# Designing a minibinder against TusB

An arginine, its positive charge carried on a loop beside a largely hydrophobic helix face, is the most distinctive residue of this site on TusB, a protein from Enterobacterales.

Target sequence: MLHTLRHSPFQCDFSALLRMLGPDDDLLMLEDGVIAALSATESLRALQASGAALFALGDDLVARGLSRYIPVEIRLVDYNGFVALAVKNPQQMVW

Starting minibinder, 83 residues: SAIEREVRRRLERARREVEEAAKKVSASDASYFRDSLDILEMLFDIVVNSDYSPEEKRYIYASLIIQIENFQKTIRKLVAAAQ

Predicted structure:
């Protein structure tokens, strides 16, 4: 399943997202959701522990000046990468 | 293209259905419906403006139609449960 996180972990039900994420899921962080991927945060550690594949939209990181604060383990995608994730996953959930 | 116009038409209908459903469900469910449709609209806009070949676009548009249909089924189930 593709999970799309649009909101900061402080402004959505992040605990519910963490309970649903598993190793067969893809998580794409975009817009304010890219805050969840910041290095040395509890949100990042929790996401890494889920076993899900973690992606962030590079343009949203650049727009927020956050690119240098994202760990190398987060896979950066462009808009075409976003489309590819959506086509790969027939089921989506938005946060 | 014809399939591109069909996706656009389906998104427009889905937006009207979301706004009618939002009157009948919780604020939380209404927000979920709007956020979900925003993502589908964003994906469509990306593909319209992309360098994908016409054949690749047709494949992606077919996938988006299925996703829009599944989303509308979810809306209808949640509206029915709220009544």
């Amino acid at each position: 399943m593709l999970h799309t996180l649009r909101h900061s972990p402080f402004q959505c039900d992040f605990s519910a997202l963490l309970r649903m994420l598993g190793p067969d899921d893809d998580l794409l962080m975009l817009e304010d959701g890219v805050i969840a991927a910041l290095s040395a945060t509890e949100s990042l550690r929790a996401l890494q522990a889920s076993g899900a594949a973690l992606f962030a939209l590079g343009d949203d990181l650049v727009a927020r000046g956050l690119s240098r604060y994202i760990p190398v383990e987060i896979r950066l995608v462009d808009y075409n990468g976003f489309v590819a994730l959506a086509v790969k996953n027939p089921q989506q959930m938005v946060w | 293209s014809a399939i591109e116009r069909e996706v656009r038409r389906r998104l427009e209908r889905a937006r009207r259905e979301v706004e009618e459903a939002a009157k009948k469900v919780s604020a939380s469910d209404a927000s979920y419906f709007r956020d979900s449709l925003d993502i589908l609209e964003m994906l469509f806009d990306i593909v319209v403006n992309s360098d994908y070949s016409p054949e690749e676009k047709r494949y992606i548009y077919a996938s988006l139609i299925i996703q829009i249909e599944n989303f509308q089924k979810t809306i209808r189930k949640l509206v029915a449960a709220a009544q």

The binder's second and third helices lie across the target's Arg6 loop, its helix around Phe82 and its strand from Gln91 to Val94. All structures and outcomes here are predictions, with no experimental measurements behind them.

## The Arg6 loop and the central helix

Is D35A a mutation I'd regret ordering?

Result: Probably; predicted binding is worse than for the starting design. Asp35, on binder helix 2, forms a salt bridge with target Arg6 and a hydrogen bond to His7. Alanine makes only a backbone hydrogen bond with Arg6, so the missing carboxylate likely explains the drop.

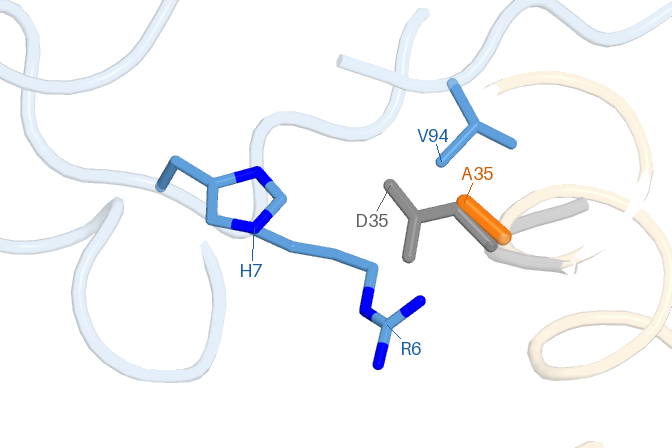
D35A beside target Arg6, His7 and Val94, with the old side chain gray, the new one orange and target residues blue. In every panel, a dashed line is a polar contact in that particular model; the description keeps to bonds found in a majority of the models.

How is binding affected by D38E, Q67H and K73A?

Result: Positively, by prediction, and all three carry forward. Binder Glu38 keeps the salt bridge to target Arg6. On helix 3, His67 gives up glutamine's hydrogen bond to target Gln92, but bonds to the backbone of Asn89 as well as Ala86 and rests against Ala86 and Pro90. Position 73 makes no lasting contact. No mutation can be credited alone.

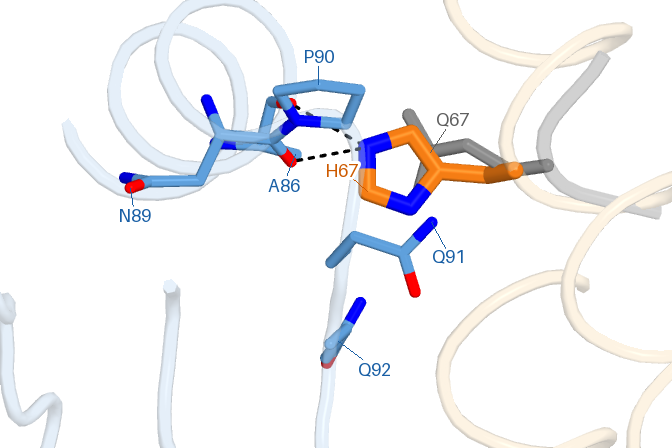
Q67H with target Ala86, Asn89, Pro90 and Gln92.

Is I39A predicted to strengthen or weaken binding?

Result: To weaken it greatly. Ile39, on binder helix 2, nestles among target residues including Arg6 and Phe82. With alanine, the binder cannot be placed reliably, suggesting that a methyl group is too small to fill this space.

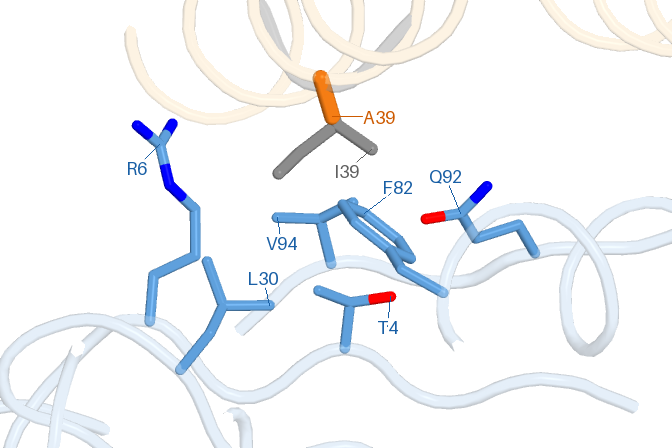
I39A laid onto the earlier design's pose, with target Thr4, Arg6, Phe82 and Val94.

## Helix 3 and its neighbours

Does the A62K, F71L variant bind less or more avidly than the best design so far?

Result: More avidly, as modelled, and both mutations are kept. Neither helix 3 position touches the target steadily, before or after, so direct contacts don't explain the gain. Elsewhere, binder Tyr32 gains target Met93, and binder Ser36 and Ile39 gain target Gln92, while the binder's Asp35 loses its salt bridge.

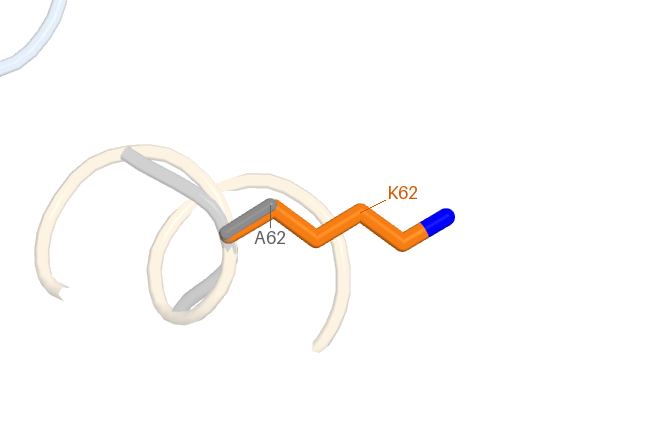
A62K, with no target residue close enough to draw.

Would I regret ordering Y32H, E38Q and I60Y?

Result: Probably; predicted binding gets much worse. Binder His32 keeps target Met93 but loses Val94, and neutral Gln38 offers target Arg6 a hydrogen bond in place of a salt bridge. The bulkier Tyr60 still meets target Val83 and Val87. Any of the three could contribute.

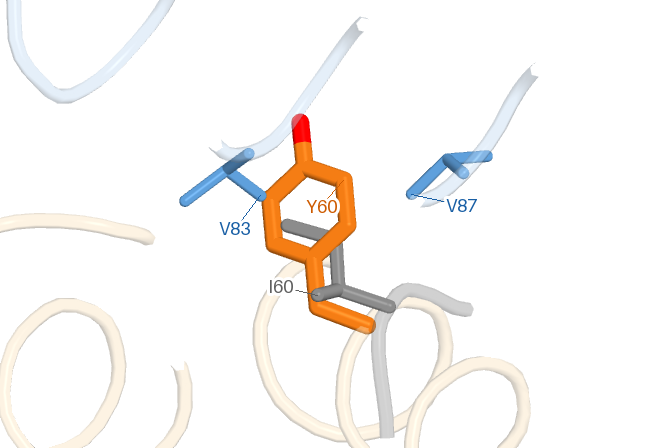
I60Y with target Val83 and Val87.

What do Y52L and Y59E do to binding?

Result: They are expected to reduce it sharply. Tyr52, in a binder loop, hydrogen-bonds to target Asn80, while Tyr59 on helix 3 leans on target Val87. Neither replacement holds a contact, which plausibly loosens this end of the interface.

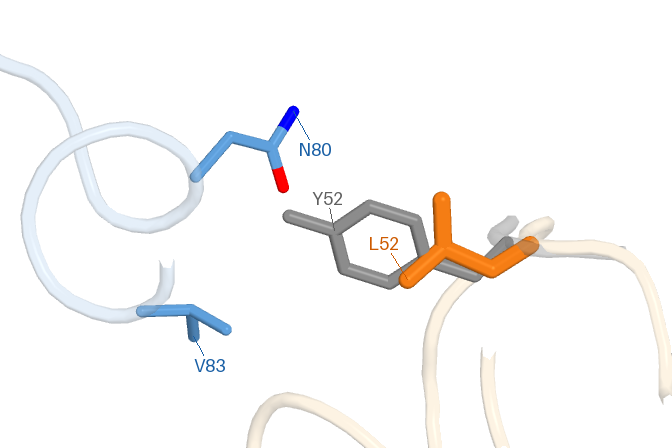
Y52L with target Asn80 and Val83.

## Arg6 and the terminal strand

Are S36L and E38K predicted to strengthen or weaken binding?

Result: To weaken it greatly. Binder Lys38 puts a positive charge beside target Arg6, probably turning attraction into repulsion. On the same helix, Leu36 touches target Gln92 and Val94 but lacks serine's backbone hydrogen bond with Gln92, so the cost may be shared.

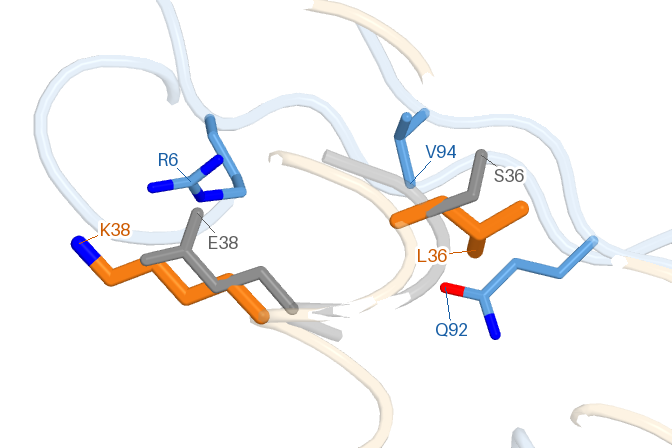
S36L and E38K with target Arg6, Gln92 and Val94.

With E38L and N70Y, is binding less or more avid?

Result: Far less avid, by prediction. The pair removes binder Glu38's salt bridge to target Arg6 and replaces Asn70 on helix 3, which hydrogen-bonds to target Gln91 and the Pro90 backbone. The variant's placement is too uncertain to assign new contacts.

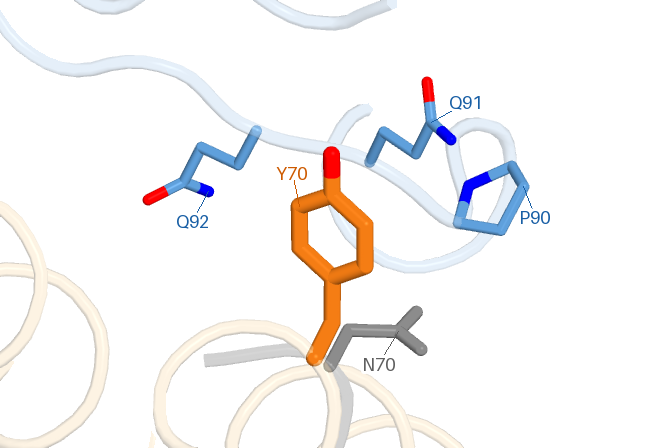
N70Y with target Pro90, Gln91 and Gln92.

## The hydrophobic face

Would I be sorry to order I39Q, L40S and L43Y?

Result: Probably; computed binding is much worse, with no dependable bound arrangement. Binder Ile39 and Leu43 both press on target Phe82, and Leu43 also covers target Val83 and Ala86; binder Leu40 only grazes target Gln92. Adding polarity and a bulky ring likely disrupts this hydrophobic fit.

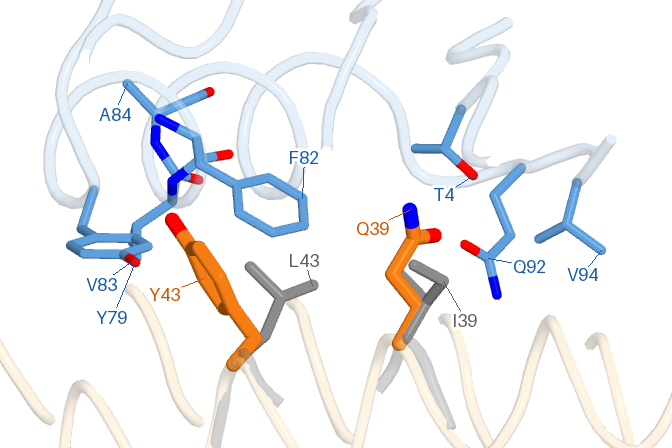
L43Y and I39Q laid onto the earlier design's pose, with target Phe82, Val83 and Gln92.

How does Y59F affect binding?

Result: Negatively, in the prediction. Binder Phe59 lacks the hydroxyl but still lies against target Val87, so the local contact doesn't explain the loss. Farther away, binder Ser36 lets go of target Gln92 and Val94.

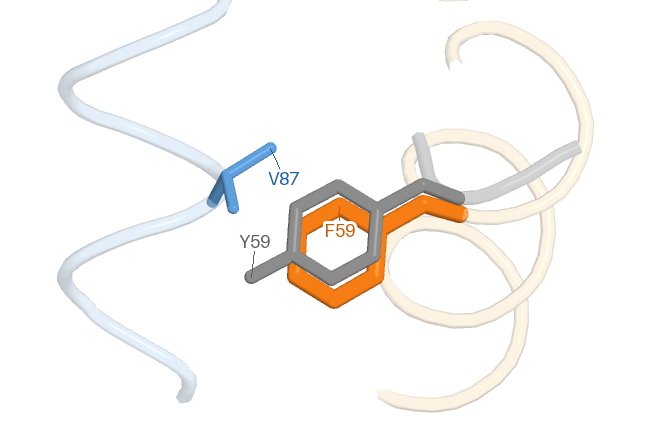
Y59F with target Val87.

Should Y32Q, E38Y and L43V strengthen or weaken binding?

Result: They are predicted to weaken it greatly. Binder Gln32 scarcely reaches target Met93 and Val94. Tyr38 trades the salt bridge for packing against target Arg6 and a hydrogen bond to target Glu31, while the shorter Val43 loses target Ala86. The new contacts apparently cannot offset these losses.

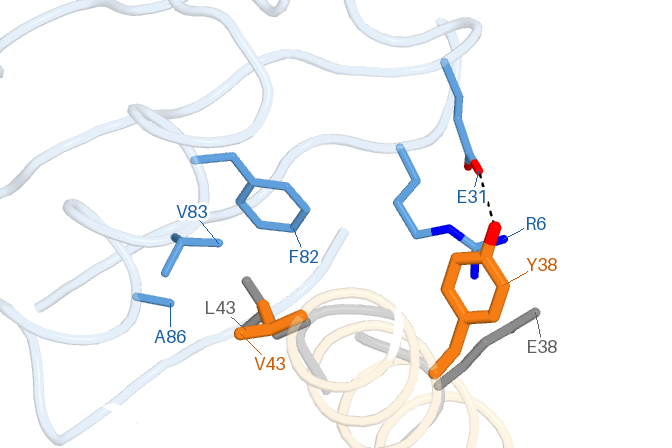
L43V and E38Y with target Arg6, Glu31, Phe82, Val83 and Ala86.

Does the E38Q, Y52D, S63A variant bind less or more avidly than the best design so far?

Result: Far less avidly, as modelled. Binder Gln38 again makes only a hydrogen bond to target Arg6, and Asp52 loses tyrosine's hold on target Asn80. Ala63 on helix 3 preserves serine's contact with target Val87, making the other two likelier causes.

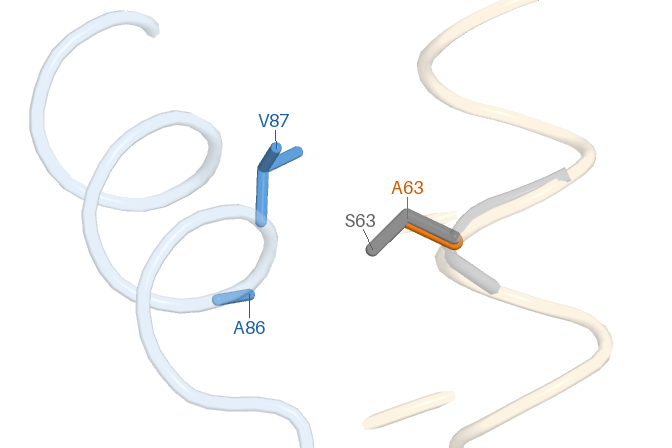
S63A with target Ala86 and Val87.

## The periphery and helix 2

Is T74Q something I'd regret ordering?

Result: No, it improves predicted binding and carries forward. Neither threonine nor glutamine at this helix 3 position holds a target contact, though binder Ile39 regains target Thr4. Glutamine generally suits helices better than threonine, so the benefit may be indirect.

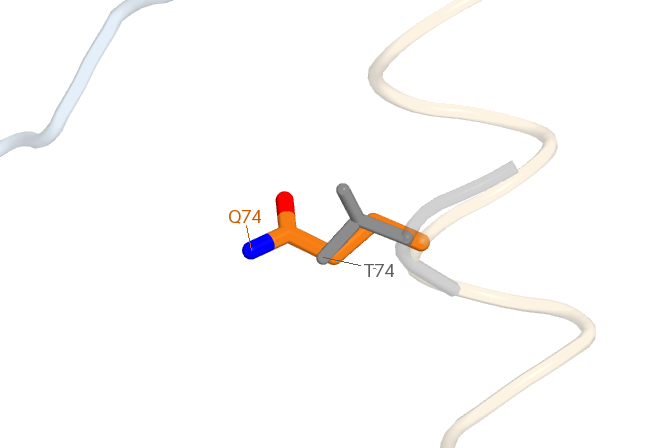
T74Q, with no target residue near enough to show.

How is binding affected by E38D?

Result: Negatively, by prediction. Aspartate keeps the charge but is one methylene shorter, and now only brushes target Arg6; binder Ile39 also loses target Thr4 and Gln92. Aspartate did form the salt bridge in the starting design, so glutamate's extra reach seems to matter in the present arrangement.

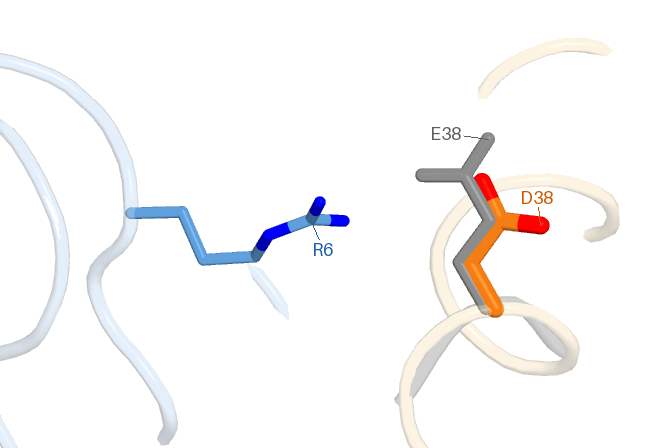
E38D with target Arg6.

Are I39A, L43W and I66R predicted to strengthen or weaken binding?

Result: To weaken it greatly, leaving no trustworthy placement. Of two binder side chains against target Phe82, Ile39 shrinks and Leu43 grows. Ile66 on helix 3 only skims target Pro90 beforehand. I39A is very damaging alone and could account for the outcome.

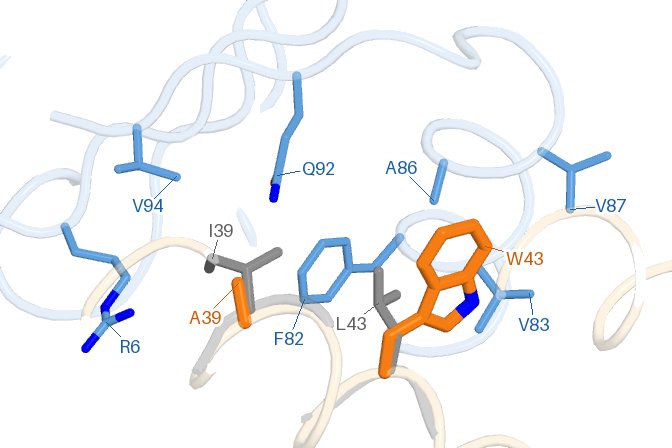
L43W and I39A laid onto the earlier design's pose, with target Arg6, Phe82, Val83 and Ala86.

Does the Y32M variant bind less or more avidly?

Result: Far less avidly, as computed. Tyr32 on binder helix 2 covers target Met93 and Val94, whereas methionine settles on neither. Hydrophobicity alone seems insufficient; a broad, rigid ring probably fits this strand better.

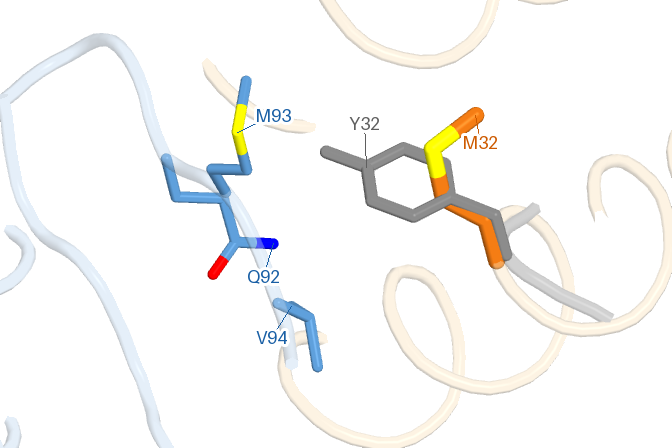
Y32M with target Gln92, Met93 and Val94.

Would I regret ordering L43I and Y59N?

Result: Not really; predicted binding is about the same, though the pair is not adopted. Binder Ile43 keeps target Phe82 and Ala86 but loses Val83, and Asn59 leaves target Val87. Binder His67 gains target Gln91, perhaps compensating. Tyrosine at 59 thus appears dispensable in this combination.

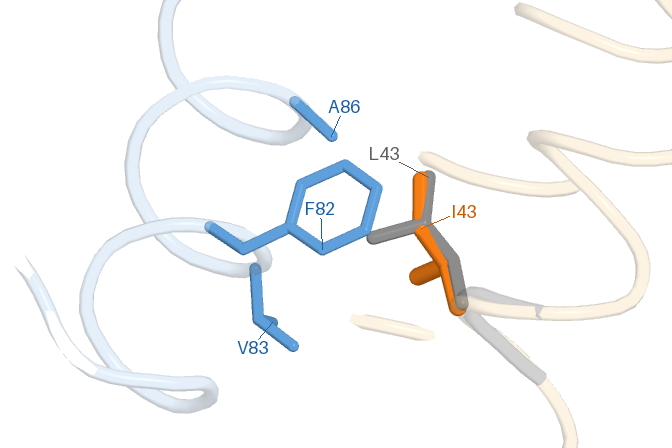
L43I with target Phe82, Val83 and Ala86.

What happens to binding with Y32N, D35E and S63E?

Result: It is predicted to fall steeply. Binder Asn32 loses target Met93 and hardly reaches Val94. Glu35 gains a hydrogen bond to target His7, and Glu63 keeps target Val87, though with a charge beside that nonpolar residue. Losing the tyrosine ring is a likely contributor, given Y32M.

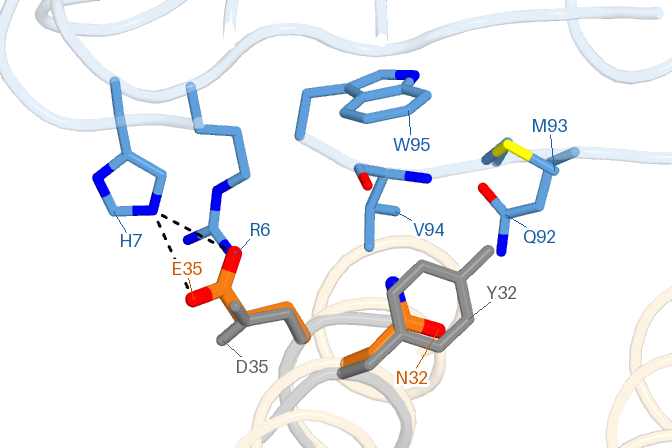
D35E and Y32N with target Arg6, His7, Met93 and Val94.

## The whole interface

The best design overall carries D38E, A62K, Q67H, F71L, K73A and T74Q, and is predicted to bind far better than the start, with a confidently modelled interface.

Final sequence: SAIEREVRRRLERARREVEEAAKKVSASDASYFRDSLEILEMLFDIVVNSDYSPEEKRYIYKSLIIHIENLQAQIRKLVAAAQ

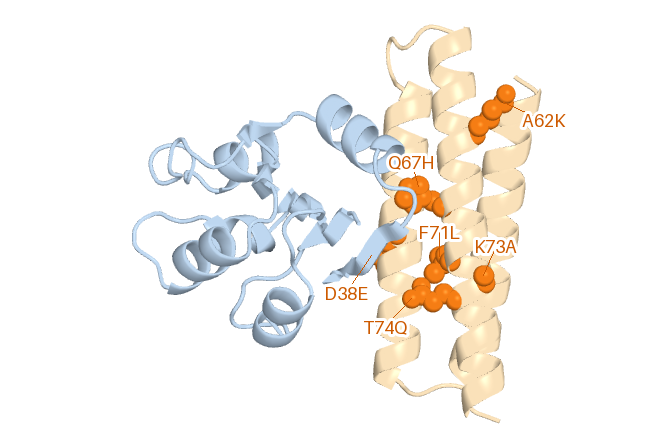
The final complex, with the target pale blue, the binder pale orange and side chains that differ from the start as orange spheres.

What does TusB want from a binder? Single mutations give the clearest evidence: the predictions favor tyrosine at binder position 32 against target Met93 and Val94, glutamate at 38 reaching target Arg6, and a substantial hydrophobic side chain, isoleucine, at 39 beside target Phe82.

Combined mutations suggest, less firmly, leucine or isoleucine at binder position 43, tyrosine at 52 by target Asn80, and hydrogen-bonding histidine at 67 and asparagine at 70 along the target's Pro90 loop. Binder Met42, Ile46, Val47 and Ile60 complete the modelled hydrophobic face. Helix 3 positions outside the interface can also improve predicted binding.

The predictions disfavor shrinking binder Ile39, replacing Tyr32 or shortening Glu38. Every variant that neutralizes or reverses the charge at 38, or puts an aromatic ring at 43, also fares far worse, although each carries other mutations too.